Interviewer: The target is a four helix bundle protein from Prevotellaceae, with this sequence: MADYKGTYKPKKNTFPKKDSRKDGETEQRTFEGTLKPLMTEEEKKEAQILELSYDFSCRIIRLYKFLNEGKLSKADRDITDALGRQLLRSATSINANMNEAQHPQSDADFLSKASIALKEARESENWLSLLRDNGYLETRASESLLLDCGRINKILITITSKVKKRINGGKD

The starting design is a 77-residue minibinder: MRYMTDEEFAAFLDEVVRNPGAVISSLPYIFMLPLSRKRRVLAALESRAGTPEGAAAAAEYRELLEELEREFEEEEE

Computed backbone of the complex, before any changes:
């Protein structure tokens, strides 16, 4: 595979099959035990954007640690480290911006912070998709994280749309 | 991190009942409330739906809650 052929296909199983086998080949620590959300689905329905983005940030921190474990080729490790750093920055920025939005100086300032959070949520979705599509993140873990990220995206779209309309005097 | 204490929220609900039209300007900050508190705000706005301002505020806020709830339902399907 000397030349790129238009379809990038990383080597399968960027996660080594196992570093150790303890109890019947369980991999709970690698995708279900480590990346499990902090909140149930019922709790997420009650949650406001600060709680959702905080939980998502914590899950991405665990993902970053997970991506830096295991035996990978140097090239794969360089890739997962680069993508993981980008995802870590963008995901945690969602919560940081919404924290600042709690005490805005104006409606325009609130919209600015929420709009930045939305940009970071869209960027996070892209990094997660790249990790999934190139075999660096298992399907169950990627679907779970993308579900959380998608929920955050939809909420922020709704918030920014409503606030923008209101700032314009409701004239649409 | 706590957005409003119970006392602050109770005072806010009293203001919603007293001045439903003025609460429309607070809608961006209302988005930060948990769903149960958002529903209480809607109920307070609906209690004033006999006025044009109250009816308009209630309709706008109901649409928001329905959009949020719909997103959760769609993800389950």
């Amino acid at each position: 595979m000397a030349d790129y052929k238009g379809t990038y296909k990383p080597k399968k199983n960027t996660f080594p099959k196992k570093d150790s086998r303890k109890d019947g080949e369980t991999e709970q620590r690698t995708f279900e035990g480590t990346l499990k959300p902090l909140m149930t689905e019922e709790e997420k329905k009650e949650a406001q954007i600060l709680e959702l983005s905080y939980d998502f940030s914590c899950r991405i921190i665990r993902l970053y640690k997970f991506l830096n474990e295991g035996k990978l080729s140097k090239a794969d490790r360089d890739i997962t480290d680069a993508l993981g750093r980008q995802l870590l920055r963008s995901a945690t920025s969602i919560n940081a911006n919404m924290n600042e939005a709690q005490h805005p100086q104006s409606d325009a300032d609130f919209l600015s912070k929420a709009s930045i959070a939305l940009k970071e949520a869209r960027e996070s979705e892209n990094w997660l998709s790249l990790l999934r599509d190139n075999g660096y993140l298992e399907t169950r873990a990627s679907e779970s994280l993308l579900l959380d990220c998608g929920r955050i995206n939809k909420i922020l779209i709704t918030i920014t749309s409503k606030v923008k309309k209101r700032i314009n005097g409701g004239k649409d | 991190m706590r957005y409003m204490t119970d006392e602050e929220f109770a005072a806010f609900l009293d203001e919603v009942v007293r001045n439903p039209g003025a609460v429309i300007s607070s809608l961006p900050y209302i988005f930060m409330l948990p769903l149960s508190r958002k529903r209480r705000v809607l109920a307070a706005l609906e209690s004033r739906a006999g006025t044009p301002e109250g009816a308009a505020a209630a309709a706008e806020y109901r649409e928001l809650l329905e959009e949020l709830e719909r997103e959760f339902e769609e993800e389950e399907e």

How does it sit on the target?

Designer: Its second helix lays Pro28, Phe31 and Met32 on a largely nonpolar surface that includes target Ile49, Leu50, Met98, Phe110, Ile159 and Val163. In its third helix, Leu35 and Ser36 hydrogen-bond to target Glu46. Its fourth helix and acidic tail run along the target's lysines and Arg151. All structures and binding effects here are computed, not measured.

Interviewer: The first trial mutates the binder's second helix with Phe31→Asp. What happens?

Designer: Phe31 rests against target Ile159, Lys162 and Val163. With aspartate, predicted affinity is lower, and no reliable pose emerges. A short, charged side chain probably cannot replace a ring on that greasy surface. The starting design remains the template, which changes only when a trial improves on it.

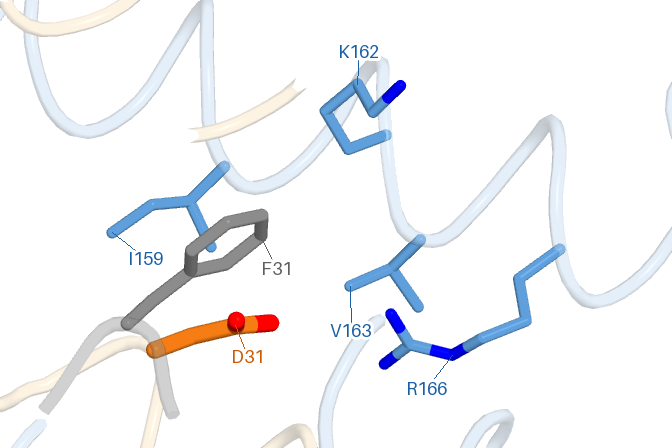
Phe31→Asp, with the old side chain in gray, the new one in orange, and target Ile159, Lys162, Val163 and Arg166 in blue. Dashes in these pictures mark polar contacts in a single prediction; the text goes by what most predictions agree on, which may be fewer bonds.

Interviewer: What about Phe72→Tyr, in the fourth helix?

Designer: Phe72 lies among target Lys44, Lys45 and Arg151. Predicted affinity comes out lower, and the binder's placement is uncertain. The added hydroxyl may be awkward to accommodate in this template, but there are no dependable contacts to show why.

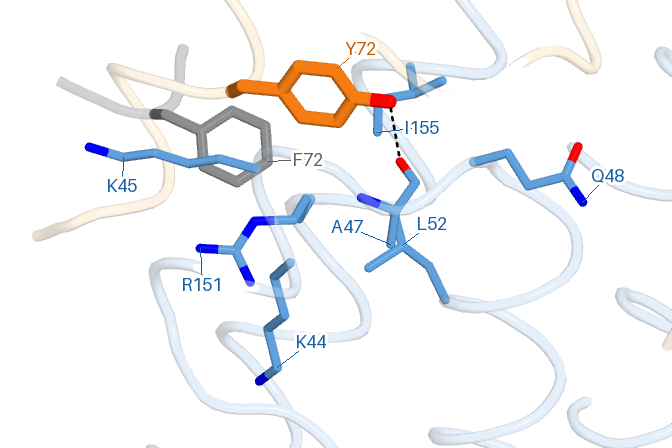
Phe72→Tyr near target Lys44, Lys45, Ala47 and Arg151.

Interviewer: And Ser25→Pro/Met32→Gly, both in the second helix?

Designer: The Ser25 backbone hydrogen-bonds to target Arg166, while Met32 nestles against target Ile49, Leu50, Met98 and Phe110. The pair has lower predicted affinity and no trustworthy pose. Glycine removes a nonpolar side chain, and both proline and glycine can unsettle a helix, so either mutation could be responsible.

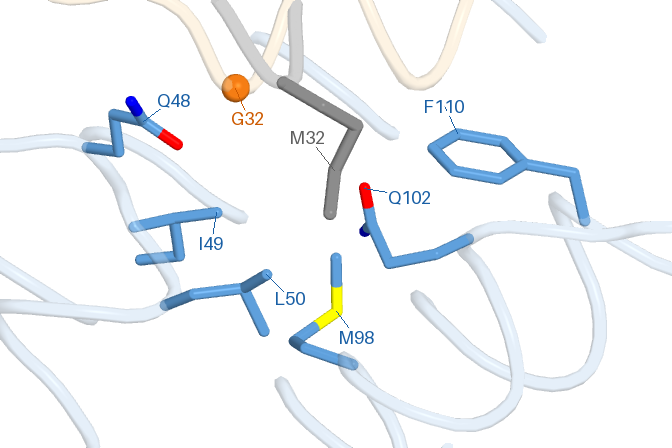
Met32→Gly beside target Ile49, Leu50, Met98 and Phe110.

Interviewer: How does Pro28→Leu fare, in the same helix?

Designer: Pro28 touches target Phe110, Val163 and Arg166. Predicted affinity is about the same. Leucine keeps Phe110 and trades the other two for target Pro104, apparently an even exchange of packing.

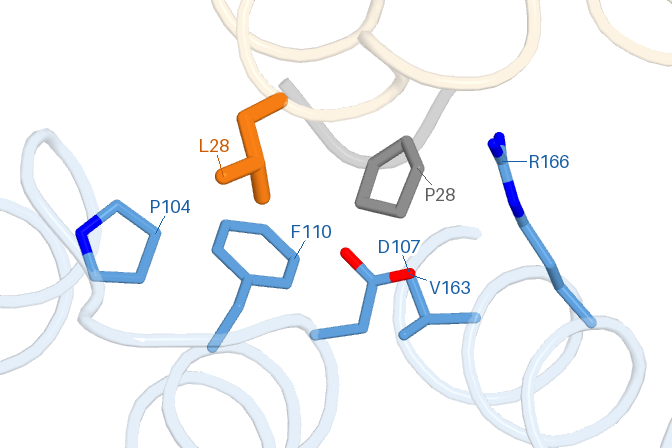
Pro28→Leu among target Pro104, Phe110, Val163 and Arg166.

Interviewer: What does Phe72→Glu do?

Designer: It puts an acid where the ring meets target Lys44, Lys45 and Arg151. Predicted affinity is lower, with no well-defined pose. Although the charges look complementary, lysine and arginine also have long hydrocarbon stems, and packing against those may matter more here.

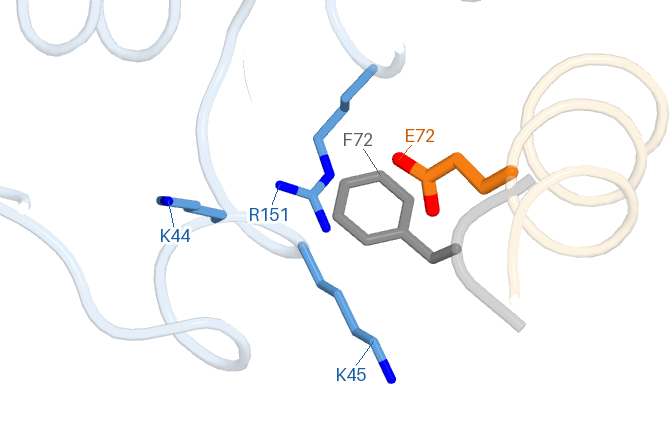
Phe72→Glu with target Lys44, Lys45 and Arg151.

Interviewer: Next comes Tyr29→Gly/Glu76→Arg. What do those residues touch?

Designer: Tyr29, in the second helix, leans on target Pro104, and Glu76, in the tail, forms a salt bridge with target Lys45. Predicted affinity hardly moves. Glycine makes no lasting contact and arginine brings a like charge near Lys45, but binder Leu27 gains target Asp107 and Phe110, and binder Pro28 gains target Gln102. Those gains may offset the losses, or the old contacts may count for little.

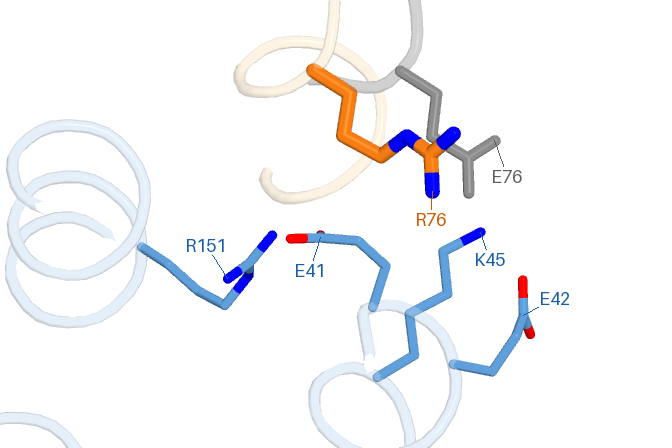
Glu76→Arg near target Glu41, Glu42, Lys45 and Arg151.

Interviewer: And Leu35→Met/Glu63→Leu?

Designer: Leu35 shares a backbone-to-backbone hydrogen bond with target Glu46, and Glu63, in the fourth helix, pairs with target Lys162. There is little change in predicted affinity. Methionine keeps the backbone bond and packs against Glu46, while Leu63 finds no steady partner. The salt bridge to target Lys154 also passes from binder Glu75 to Glu71. The Glu63 charge pair seems dispensable, as exposed salt bridges often are.

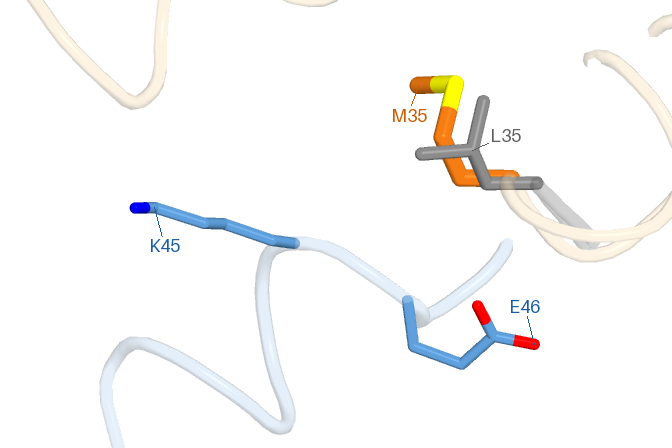
Leu35→Met beside target Lys45 and Glu46.

Interviewer: What comes of Ile24→Leu, in the second helix?

Designer: Ile24 hydrogen-bonds through its backbone to target Arg166. Predicted affinity stays roughly level. Leucine only grazes Arg166, which suggests that the bond contributes little.

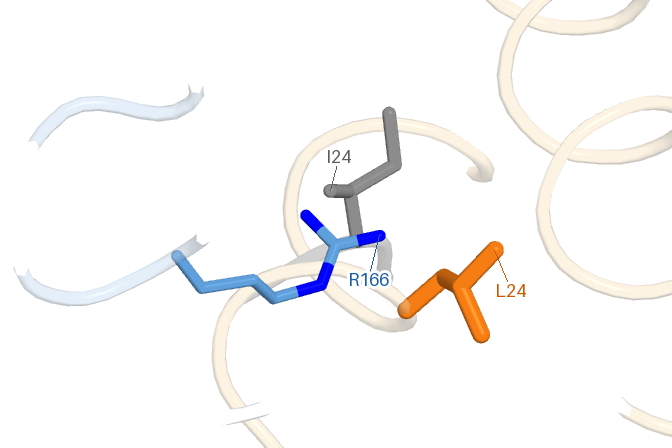
Ile24→Leu next to target Arg166.

Interviewer: How about Ile24→Trp/Phe72→Tyr?

Designer: Ile24 has that bond to target Arg166, and Phe72 sits against target Lys44, Lys45 and Arg151. Together the mutations leave predicted affinity about where it is. Trp24 lies against Arg166. Tyr72 contacts target Lys45, Leu52 and Ile155, hydrogen-bonds to the backbone of target Ala47, and uses its own backbone to bond with Arg151. Since Phe72→Tyr alone lowers predicted affinity, tryptophan appears to compensate, perhaps by supporting a pose that accommodates the hydroxyl.

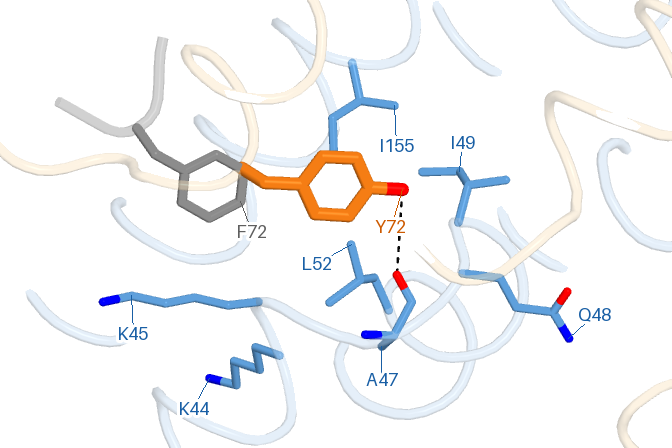
Phe72→Tyr, with the old binder laid onto the new pose, near target Lys45, Ala47, Leu52 and Ile155.

Interviewer: What happens with Met32→Tyr?

Designer: Met32 occupies the patch formed by target Ile49, Leu50, Met98 and Phe110. Predicted affinity is far higher, and this becomes the template. Tyrosine keeps Ile49, Leu50 and Phe110, adds target Gln102, and hydrogen-bonds to the Met98 backbone. The likely reason is that its ring fills the nonpolar site while its hydroxyl finds a polar partner. The gain comes despite the loss of the salt bridge between binder Glu75 and target Lys154.

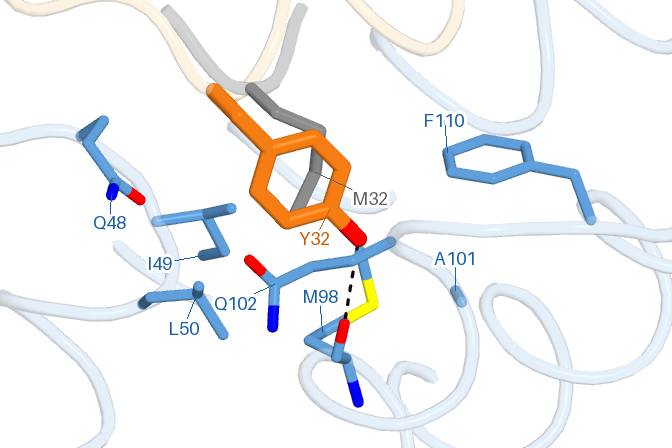
Met32→Tyr among target Ile49, Leu50, Met98, Gln102 and Phe110.

Interviewer: On that template, what does Leu27→Tyr/Glu63→Ala do?

Designer: Leu27, in the second helix, rests on target Arg166, and Glu63 now only brushes target Lys162. Predicted affinity is essentially unchanged. Tyr27 reaches target Val163 as well as Arg166, and Ala63 has no consistent contact. The extra packing seems to add little, unless removing the acid cancels it.

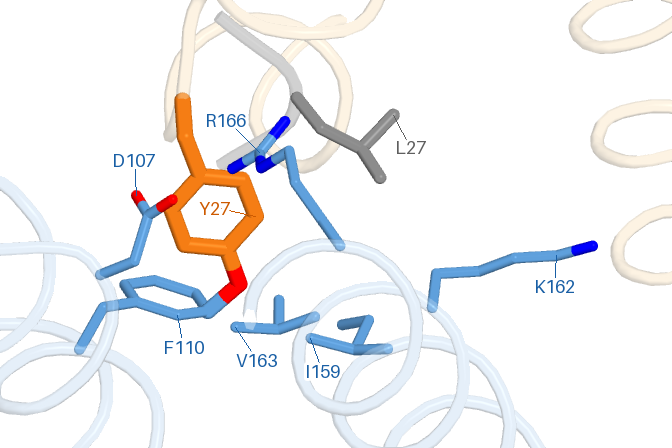
Leu27→Tyr near target Phe110, Lys162, Val163 and Arg166.

Interviewer: And Leu35→Lys?

Designer: In this template, Leu35 packs against target Lys45 and Glu46 and has its backbone bond to Glu46. Lysine gives lower predicted affinity. It retains both Glu46 contacts but loses Lys45. Elsewhere, the binder backbone gains a hydrogen bond from Tyr32 to target Gln48 and loses one from Glu71 to target Arg151. A positive charge near Lys45 may be unfavorable, though the contacts don't settle that.

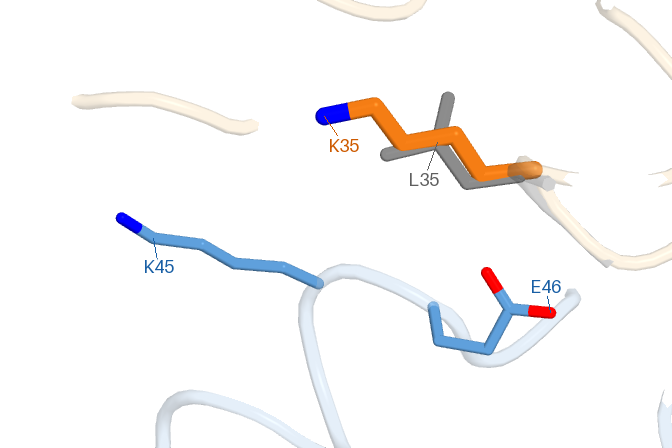
Leu35→Lys beside target Lys45 and Glu46.

Interviewer: What about Leu27→Gly/Tyr32→His?

Designer: Leu27 contacts target Arg166, while Tyr32 sits against target Ile49, Leu50, Gln102 and Phe110 and bonds to the Met98 backbone. Predicted affinity is lower. Histidine preserves all of tyrosine's contacts and adds target Ala101, while Gly27 just skims target Asp107 and Phe110. Binder Tyr3 and Pro28 also pick up target Glu51 and Gln102, respectively. The smaller, more polar ring may fill the site less well, or glycine may cost packing and helix stability.

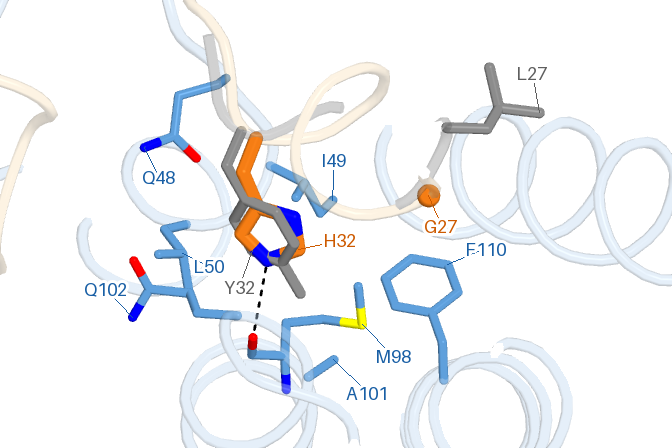
Tyr32→His/Leu27→Gly with target Ile49, Leu50, Met98, Ala101 and Phe110.

Interviewer: How does Phe31→Tyr/Glu67→Lys turn out?

Designer: Here Phe31 presses on target Phe110, Ile159 and Val163. Glu67, in the fourth helix, touches target Thr158 and forms a salt bridge with target Lys162. Predicted affinity is far lower, and the binder cannot be placed with confidence. The hydroxyl may be buried without a partner, and the reversed charge may repel Lys162. This trial cannot separate the two.

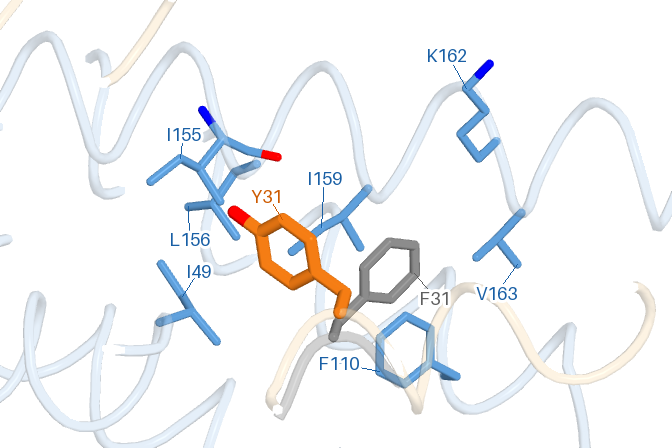
Phe31→Tyr, with the variant laid onto the earlier design's pose, among target Phe110, Ile159, Lys162 and Val163.

Interviewer: What does Tyr32→Gly do on its own?

Designer: It removes the side chain that meets target Ile49, Leu50, Gln102, Phe110 and the Met98 backbone. The result is much lower predicted affinity. Glycine scarcely reaches target Gln48. Binder Pro28 gains Gln102, while binder Glu71 loses its bond to target Arg151. Leaving the site empty is the likeliest cause.

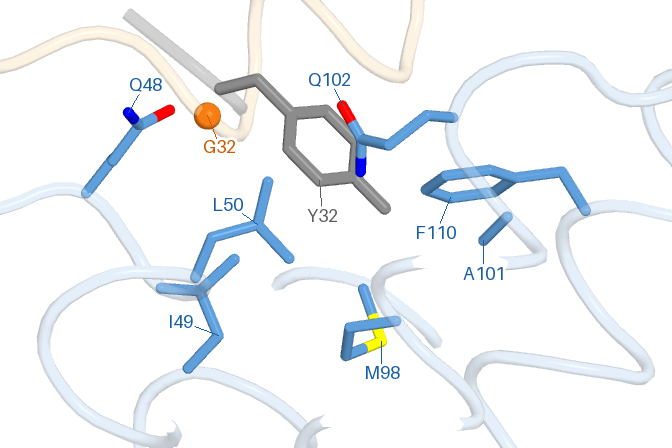
Tyr32→Gly near target Gln48, Ile49, Leu50, Met98 and Phe110.

Interviewer: And Leu27→Arg/Tyr32→Phe?

Designer: Leu27 leans on target Arg166, and Tyr32 combines ring packing with its bond to target Met98. Predicted affinity is far lower here too. Phenylalanine contacts target Ile49, Leu50, Met98, Ala101, Gln102 and Phe110, but cannot make that hydrogen bond. Arg27 has no stable contact, and backbone bonds from binder Ile24 to Arg166 and binder Glu71 to target Arg151 disappear. The missing hydroxyl is a plausible cause, but so is repulsion between Arg27 and Arg166.

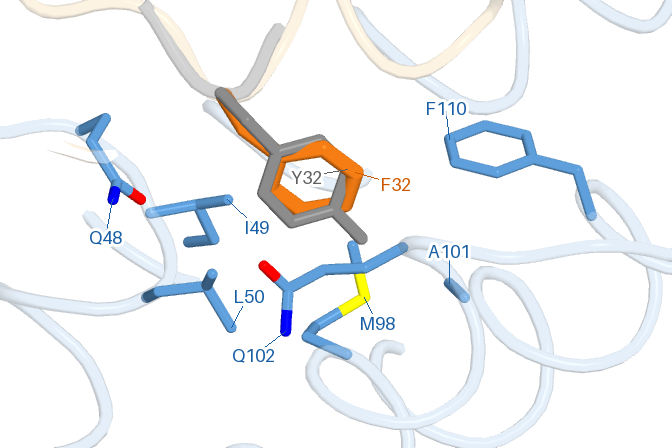
Tyr32→Phe among target Ile49, Leu50, Met98, Gln102 and Phe110.

Interviewer: What comes of Ser25→Ala?

Designer: Ser25 makes only glancing contact with target Arg166 in this template. Predicted affinity is much the same. Alanine is just as peripheral, which probably explains the tolerance. Binder Tyr3 gains a hydrogen bond to target Glu51 without evident benefit.

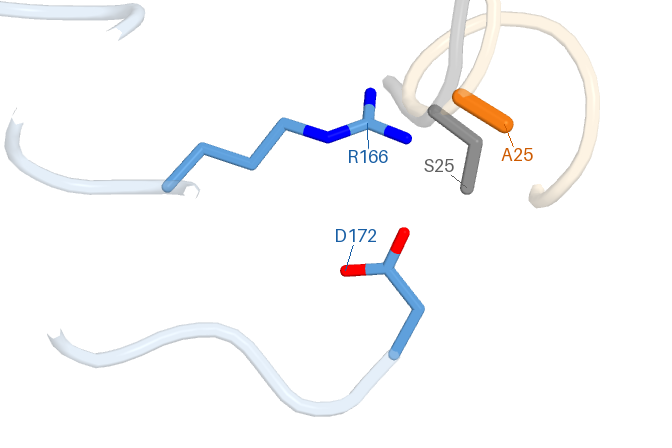
Ser25→Ala near target Arg166 and Asp172.

Interviewer: How about Leu35→Met/Glu71→Ala?

Designer: Leu35 lies against target Lys45 and Glu46. Glu71, in the fourth helix, touches target Lys154 and bonds through its backbone to target Arg151. Predicted affinity is higher, and both mutations enter the template. Met35 keeps the packing and backbone bond with Glu46, Ala71 fits against target Lys154 and Ile155, and binder Tyr3 hydrogen-bonds to target Glu51. Small, helix-friendly alanine may let the helix settle onto Ile155. Leu35→Met brings no predicted gain in its earlier pairing, which hints at alanine, but neither mutation is tested alone.

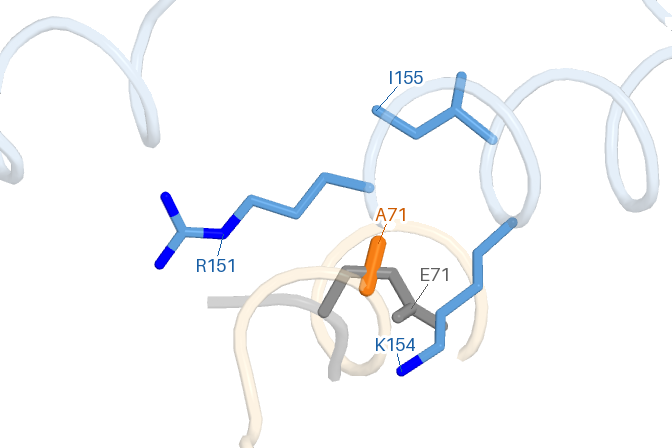
Glu71→Ala beside target Arg151, Lys154 and Ile155.

Interviewer: Which design is best overall?

Designer: The one carrying Met32→Tyr/Leu35→Met/Glu71→Ala, whose predicted affinity is far higher than the starting design's and whose interface is confidently modelled. Its sequence is: MRYMTDEEFAAFLDEVVRNPGAVISSLPYIFYLPMSRKRRVLAALESRAGTPEGAAAAAEYRELLEELERAFEEEEE

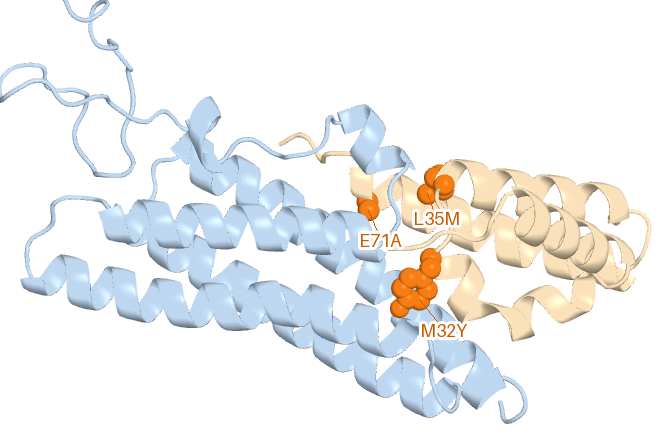
The final complex, with the target in pale blue, the binder in pale orange, and the side chains that differ from the start as orange spheres.

Interviewer: So what does this target want from a binder?

Designer: Above all, the predictions favor tyrosine at binder position 32, with its ring against target Ile49, Leu50 and Phe110 and a hydrogen bond to the Met98 backbone. They favor phenylalanine at 31, over target Ile159 and Val163, and at 72, beside target Lys45 and Arg151. Position 35 suits leucine or methionine, with its backbone bonded to target Glu46. Alanine at 71 does well alongside Met35, and glutamate at 67 seems worth keeping opposite target Lys162. Binder positions 24, 28, 29, 63 and 76 tolerate the changes tried.

The predictions argue against acids at 31 or 72, lysine at 35, glycine at 32, and tyrosine at 72 by itself. On evidence from paired mutations only, they also caution against proline at 25, glycine or arginine at 27, tyrosine at 31, histidine or phenylalanine at 32, and lysine at 67. Overall, they favor well-fitted rings on the nonpolar patches, a partner for any buried hydroxyl, and no added positive charge near the target's basic residues in the body of the interface.